Side-chain substitutions in a nanobody against a bacterial DUF1573 protein

The target was a bacterial DUF1573 domain-containing protein. The site lay mostly on its beta strands, with adjoining loops, and mixed hydrophobic side chains with polar and charged ones. All structures and outcomes described here were computed, and none was measured in an experiment.

Target sequence: MEPQVAVRQISAKRVATGTWTTEWEIRNLGAASLKILAARFPHGKFRWQELEFAPAIDLGSKEARKLKLEVRCEEPAGAEVENAFLILRVLQREEPWLILARLRVRVSEDGAPATTTELITAQRVGFSSQRAGG

Starting nanobody: QVQLVESGGGLVQAGGSLRLSCAASGSSVSTSINGWYRQAPGKQRELVATILPNDITLYADSVKGRFTISRDNAKNTVYLQMNSLKPEDTAVYYCRHLRLRGKSADDYWGQGTQVTVSS

Predicted structure:
Amino acid sequence: MEPQVAVRQISAKRVATGTWTTEWEIRNLGAASLKILAARFPHGKFRWQELEFAPAIDLGSKEARKLKLEVRCEEPAGAEVENAFLILRVLQREEPWLILARLRVRVSEDGAPATTTELITAQRVGFSSQRAGG
Amino acid sequence: QVQLVESGGGLVQAGGSLRLSCAASGSSVSTSINGWYRQAPGKQRELVATILPNDITLYADSVKGRFTISRDNAKNTVYLQMNSLKPEDTAVYYCRHLRLRGKSADDYWGQGTQVTVSS
């Protein structure tokens, strides 16, 4: 049973030229608790290296959490970036999953990225015997 | 009419290498999410590697540094280069093609190719 989540950007706040703190609401739509281990933005025009959460963020059934994530976006006002992603690494019932939130990014008049979540998919990741517990 | 044809599996000794190919027709690998999954007997199918639009790659921890996913858009083919193979890599390997259509996606799977790594 794959994790079911909703992902939505709430805001963006400039912290430096081309760099934004974005706030996200992540809601667990499923019956099982999730642990969010890491987040990243892998697209070249809407990007940030993986951020691991220590400790992991617990997200109970039907619970929502707000996360603040930094992202690099230097595109001009009015630009659109297709196929950007927010990728979450999570545990559900001790099983590792990747959650891929496919985003459309529209750059507002002040340069801030405004995203729409177009599709969420989940991919079950295999255990390494030396890494699965830990 | 999307079809995926895997090839390149076989028997190999531990420490060896194999290259898997997934040739797609009826849908472009350049604008889709493409991946390799594997299923060992008695286990659930699990992600090995995924390549996103814009060539971003993701790997399961168990294969990082040993496996490389790539694609050739001109041949409409996705590859998995598998190096330093271990007996625990033994499985049927499936390619997956997720054709993106606005706010939805169509999910396609290949027939599978066996990889057997002897110790």

Numbering ran sequentially along each chain, without an antibody scheme. In the starting model, the binder's first two complementarity-determining regions, CDR1 and CDR2, gathered around target Phe85. CDR3 reached target Arg102 and Glu118, and the framework lay along target Gln123 to Gly126. Each candidate carried one substitution and was compared with the parent, the best design up to that point.

1. Leu52Phe, in CDR2, was predicted to bind far more weakly. Binder Leu52 had packed against target Phe85, and with phenylalanine the nanobody could not be placed reliably. Aromatic rings often pair well, but this spot may have lacked room for another.

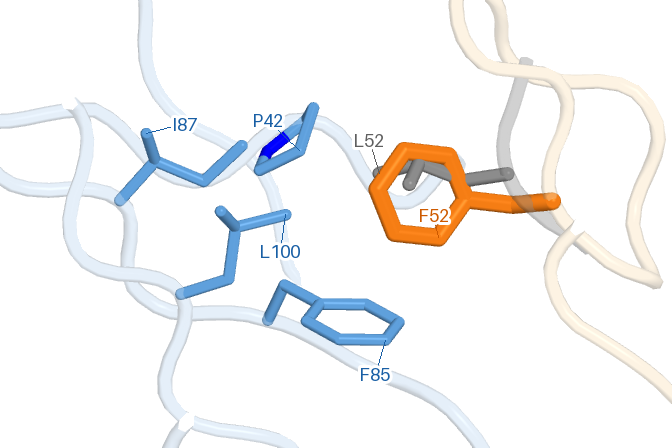
Leu52Phe, with the old side chain gray, the new one orange, and target Pro42, Phe85, Ile87 and Leu100 blue. Each close-up shows one of several predicted models, with close polar atoms joined by dashes; the discussion ignores those that don't recur across predictions.

2. Pro53Trp also gave much weaker predicted binding. This CDR2 proline had rested on target Asn83 and Phe85, whereas the candidate had no dependable pose. Tryptophan added bulk and removed proline's backbone constraint, and either could have been responsible.

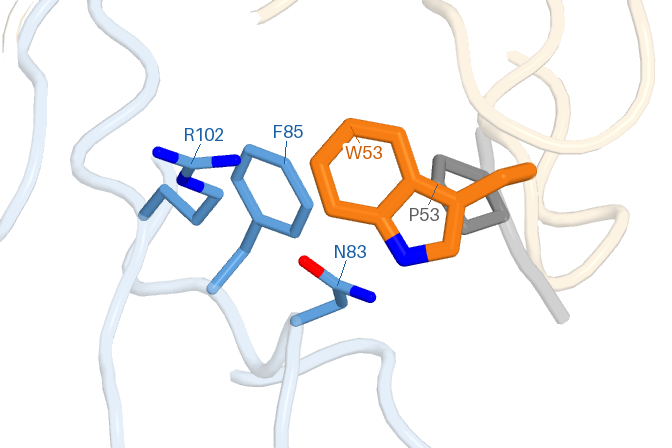
Pro53Trp beside target Asn83, Phe85 and Arg102.

3. Ser28Thr left predicted binding about the same and was not kept. Neither residue at this CDR1 position touched the target consistently, which probably made the extra methyl group unimportant. Elsewhere, binder Leu58 lost contact with target Leu98 at no evident cost.

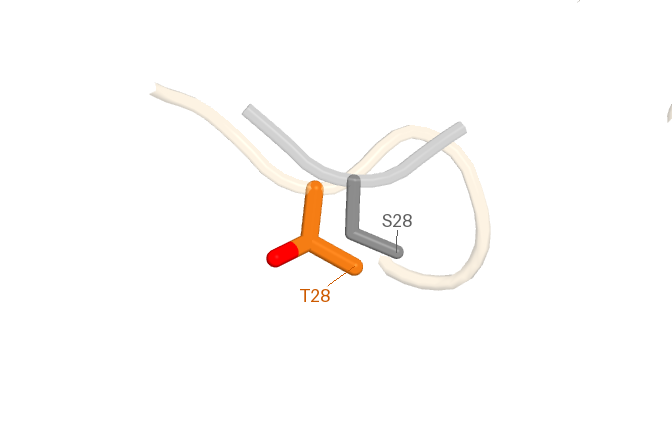
Ser28Thr, with no target residue near enough to draw.

4. With Leu58Gln, the nanobody was predicted to bind more weakly. Glutamine retained the CDR2 leucine's packing on target Ile87 and Leu98 and added a hydrogen bond to target Arg40. That bond may not have repaid the cost of drawing a polar amide out of water and against hydrophobic side chains.

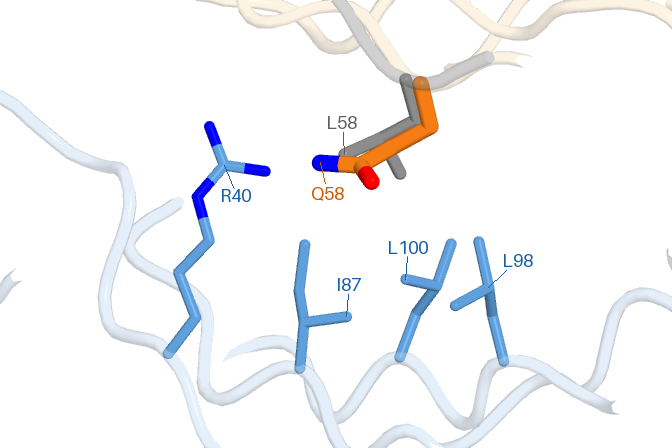
Leu58Gln with target Arg40, Ile87, Leu98 and Leu100.

5. Leu100Ile, in the binder's CDR3, was predicted to bind more tightly and became the parent. Leucine had packed on target Arg102; isoleucine kept that contact and also reached target Leu119, as did binder Ala105. Branching closer to the backbone may have settled the loop against this hydrophobic residue. The gain came although binder Gly102 lost its backbone hydrogen bond to target Arg102, and binder Leu58 its contact with target Leu98.

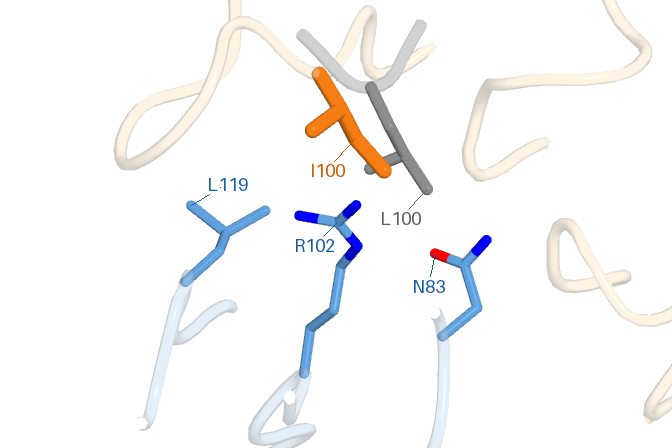
Leu100Ile near target Asn83, Arg102 and Leu119.

6. The Ile33Val candidate was expected to bind far more weakly. The CDR1 isoleucine had pressed on target Phe85, but valine, one carbon smaller, only grazed target Phe85 and Gln123. The pose shifted, and binder Gly102 regained its bond to target Arg102. Isoleucine's extra reach apparently helped seat the nanobody.

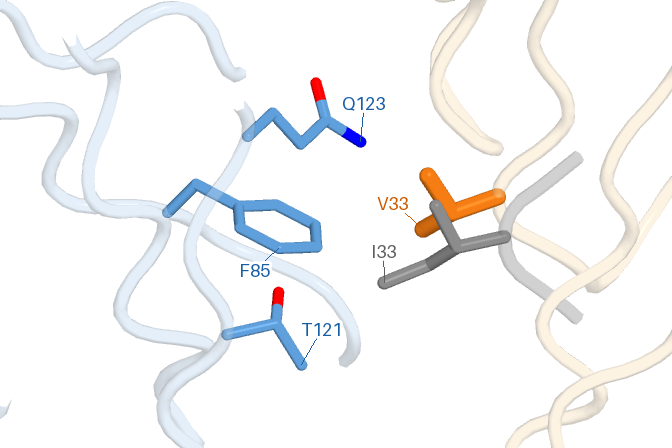
Ile33Val with target Phe85, Thr121 and Gln123.

7. Leu52Glu weakened predicted binding severely. Where leucine had covered target Phe85, glutamate yielded no trustworthy arrangement of the complex. A carboxylate is costly to bury and was probably ill suited to this nonpolar surface.

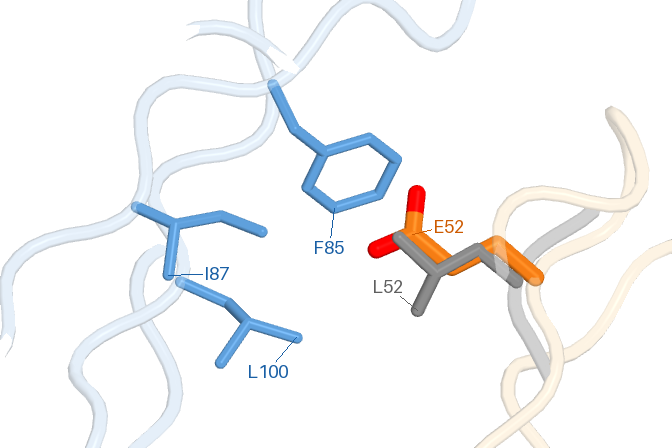
Leu52Glu laid onto the parent's pose, with target Phe85, Ile87 and Leu100.

8. Leu98Asp, in the binder's CDR3, was predicted to bind much more weakly. The leucine had packed against target Thr121, and with aspartate the binding mode became uncertain. Shorter reach, added charge or both could have explained the loss.

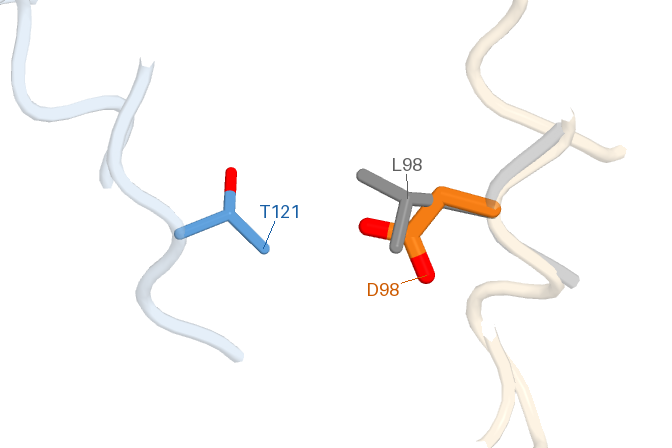
Leu98Asp superimposed on the parent's pose, beside target Thr121.

9. Ile56Tyr made little difference to predicted binding, so the parent stayed. The CDR2 isoleucine had touched target Pro42 and His43. Tyrosine kept the first contact and traded the second for a hydrogen bond to target Arg40, an exchange that seemed roughly even.

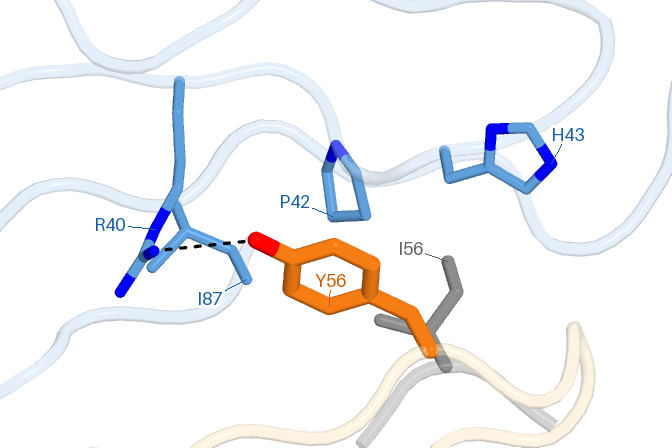
Ile56Tyr among target Arg40, Pro42, His43 and Ile87.

10. With Leu98Val, the nanobody was expected to bind far more weakly. Valine scarcely reached target Thr121, on which leucine had packed. Since this substitution added no charge, it suggested that hydrophobicity alone was insufficient and that length mattered, consistent with the aspartate result.

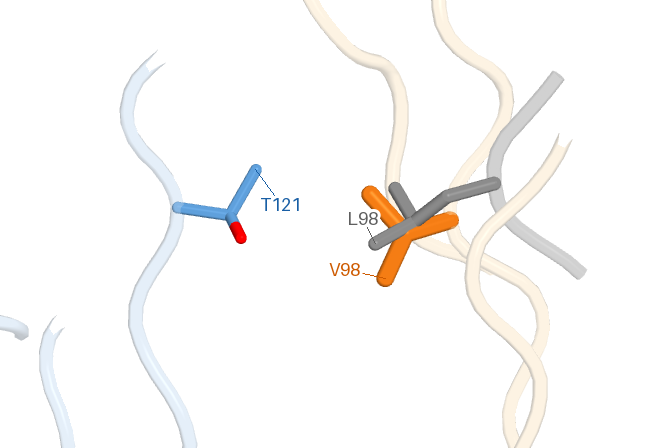
Leu98Val next to target Thr121.

11. Leu58Ala was predicted to bind about as tightly as the parent and was not adopted. Alanine gave up packing on target Ile87 and only brushed target Arg40 and Leu98. The backbones of binder Thr57 and Gly102 gained hydrogen bonds to target Arg40 and Arg102, respectively, while binder Thr50 lost its bond to target Gln123 and binder Leu98 and Ala105 lost their packing. These changes may have balanced out.

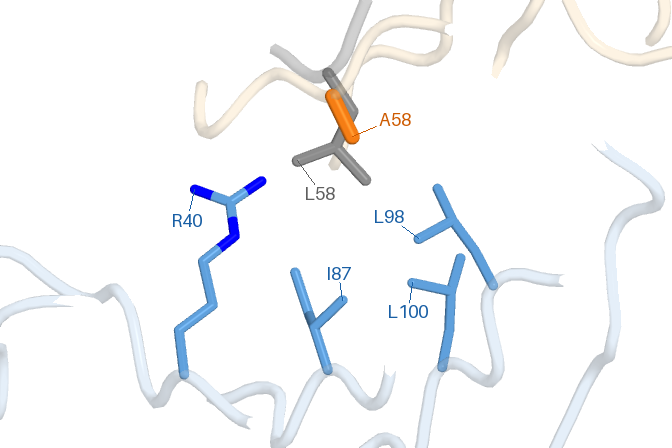
Leu58Ala with target Arg40, Ile87, Leu98 and Leu100.

12. Predicted binding was essentially unchanged by Ile56Val, and the parent was retained. Valine still packed on target Pro42 but lost isoleucine's contact with target His43, suggesting that this contact contributed little.

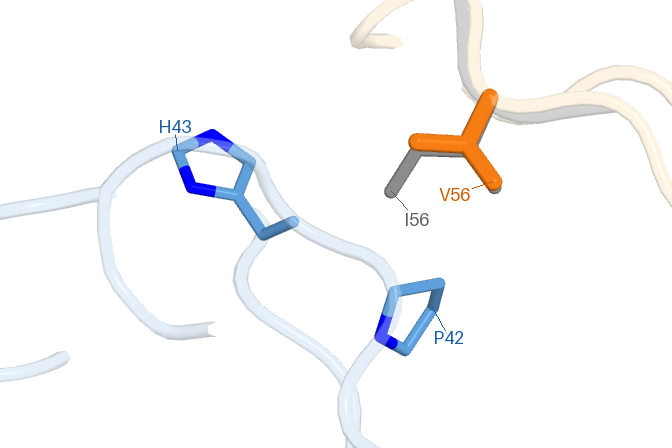
Ile56Val beside target Pro42 and His43.

13. Ile56Ser was predicted to bind more tightly and was carried forward alongside Leu100Ile. Serine only skimmed target Pro42 and His43, where isoleucine had packed, so the contacts did not explain the gain. A small polar residue may have suited the loop or the surrounding water better than isoleucine, valine or tyrosine.

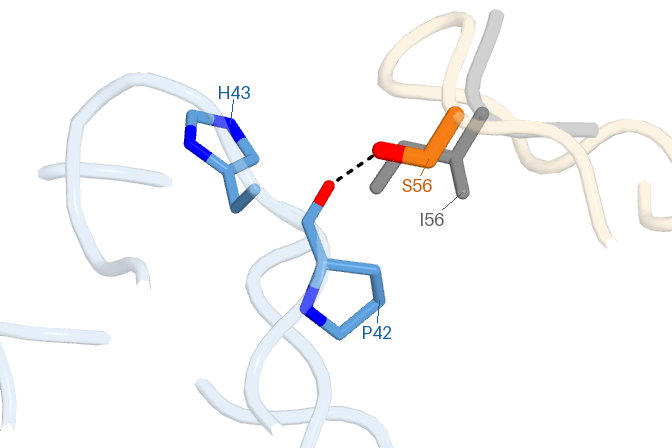
Ile56Ser beside target Pro42 and His43.

14. Lys103Arg produced no clear change in predicted binding and was set aside. The CDR3 lysine had lain against target Glu118, whereas arginine made a hydrogen bond to the backbone of target Thr117. Both side chains are long and positively charged, which may have made them interchangeable here.

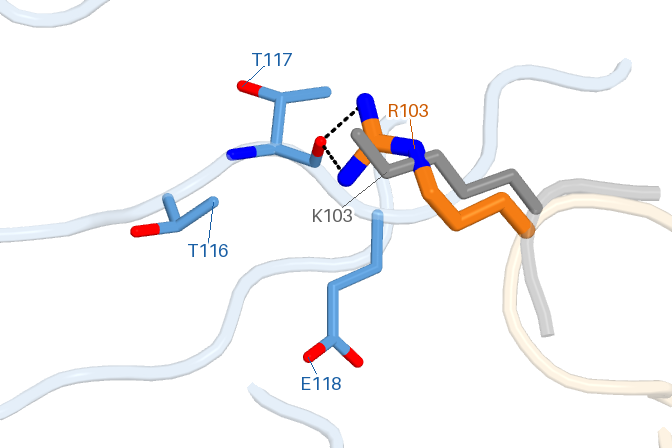
Lys103Arg with target Thr116, Thr117 and Glu118.

15. The Leu52Tyr candidate was predicted to bind far more weakly. Leucine's packing on target Phe85 gave way to a complex that could not be modelled with confidence. As with phenylalanine, the ring was plausibly too large or too flat for the space.

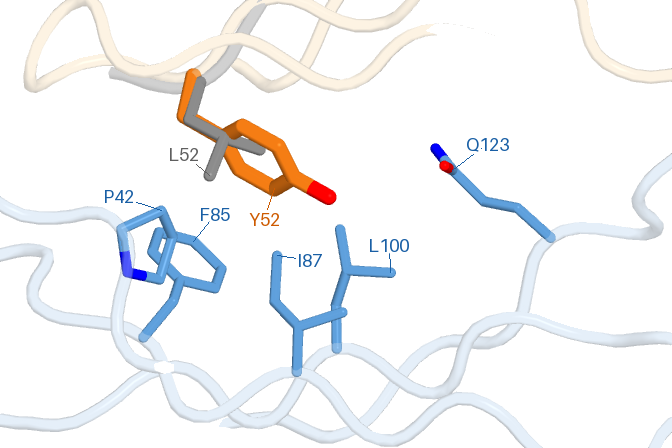
Leu52Tyr overlaid on the parent's pose, with target Pro42, Phe85, Ile87, Leu100 and Gln123.

16. Leu52Ile caused a large drop in predicted binding. Isoleucine still packed on target Phe85, binder Thr57 gained a backbone hydrogen bond to target Arg40, and binder Leu58 reached target Leu98. The contacts therefore left the drop unexplained. Together with the other substitutions here, it pointed to a need for leucine's particular shape.

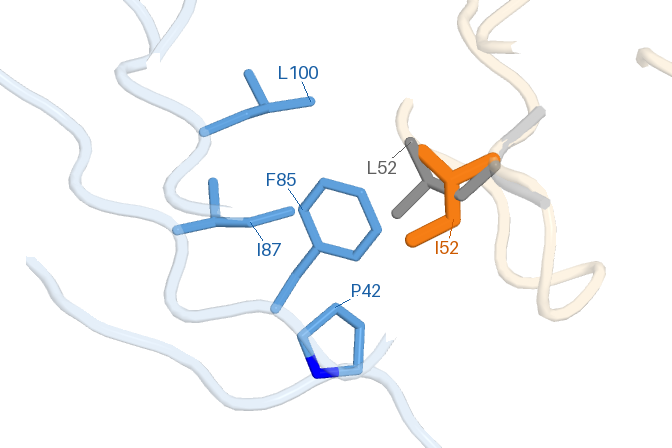
Leu52Ile among target Pro42, Phe85, Ile87 and Leu100.

17. Ile100Leu, which restored the binder's original residue, was predicted to bind more weakly. Contact with target Arg102 remained, but both this position and binder Ala105 lost target Leu119. The reversal supported the inference that packing on Leu119 underlay isoleucine's advantage, with or without binder Ser56.

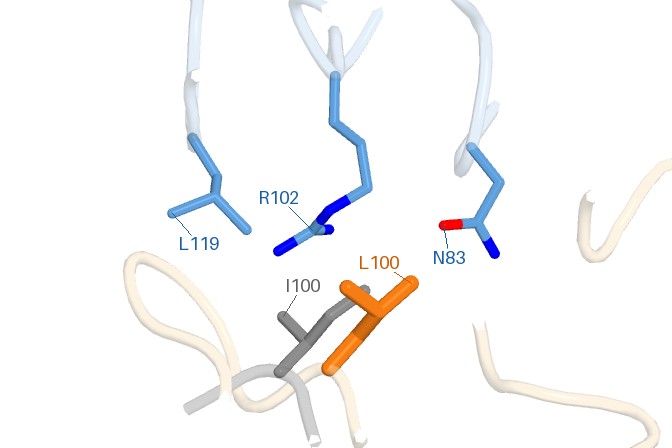
Ile100Leu near target Asn83, Arg102 and Leu119.

18. With Asn54Tyr, in CDR2, predicted binding was far weaker. Asparagine had packed on target Asn83 and hydrogen-bonded to its backbone; tyrosine lay against target His43 instead. Binder Gln44, Thr50 and Ala105 also lost packing on target Arg124, Gln123 and Leu119, respectively, suggesting a disturbance that spread across the interface.

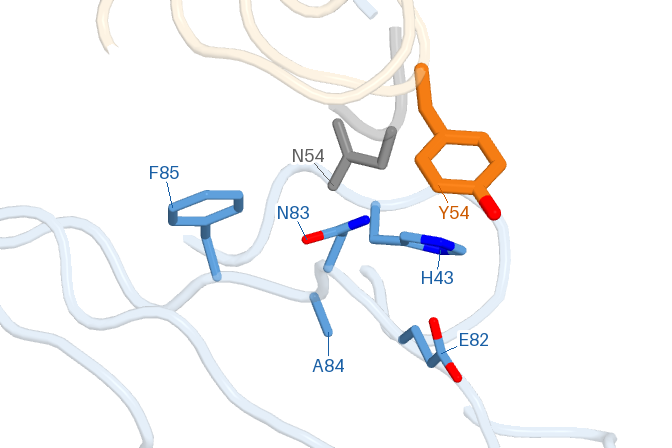
Asn54Tyr with target His43, Glu82, Asn83, Ala84 and Phe85.

The best design combined Ile56Ser and Leu100Ile. It was predicted to bind more tightly than the starting nanobody, and its interface was modelled with confidence.

Final nanobody: QVQLVESGGGLVQAGGSLRLSCAASGSSVSTSINGWYRQAPGKQRELVATILPNDSTLYADSVKGRFTISRDNAKNTVYLQMNSLKPEDTAVYYCRHLRIRGKSADDYWGQGTQVTVSS

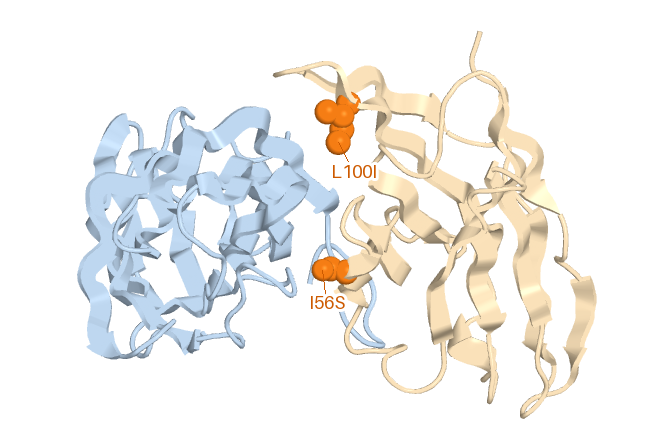
The whole final complex, with the target pale blue, the binder pale orange, and binder Ser56 and Ile100 as orange spheres.

Overall, the predictions favored closely fitted aliphatic side chains around target Phe85, supplied by binder Ile33, Leu52 and Pro53, with the small amide of binder Asn54 bonding to the backbone of target Asn83. In CDR3, they favored leucine at position 98, long enough to meet target Thr121, and isoleucine at 100, touching target Arg102 and Leu119. Binder Gln44 and the Leu47 backbone hydrogen-bonded to target Arg124, and binder Thr50 to target Gln123, although no substitution tested their importance.

There was more latitude at binder position 56, where small, polar serine fared best, and at 58, which accepted leucine or alanine but disfavored glutamine. Binder positions 28 and 103 tolerated conservative exchanges. The predictions argued against aromatic bulk at binder positions 52 to 54, negative charge at 52 or 98, shorter side chains at 33 or 98, and even altered branching at 52. Against this target, they appeared to reward side-chain fit more consistently than added hydrogen bonds.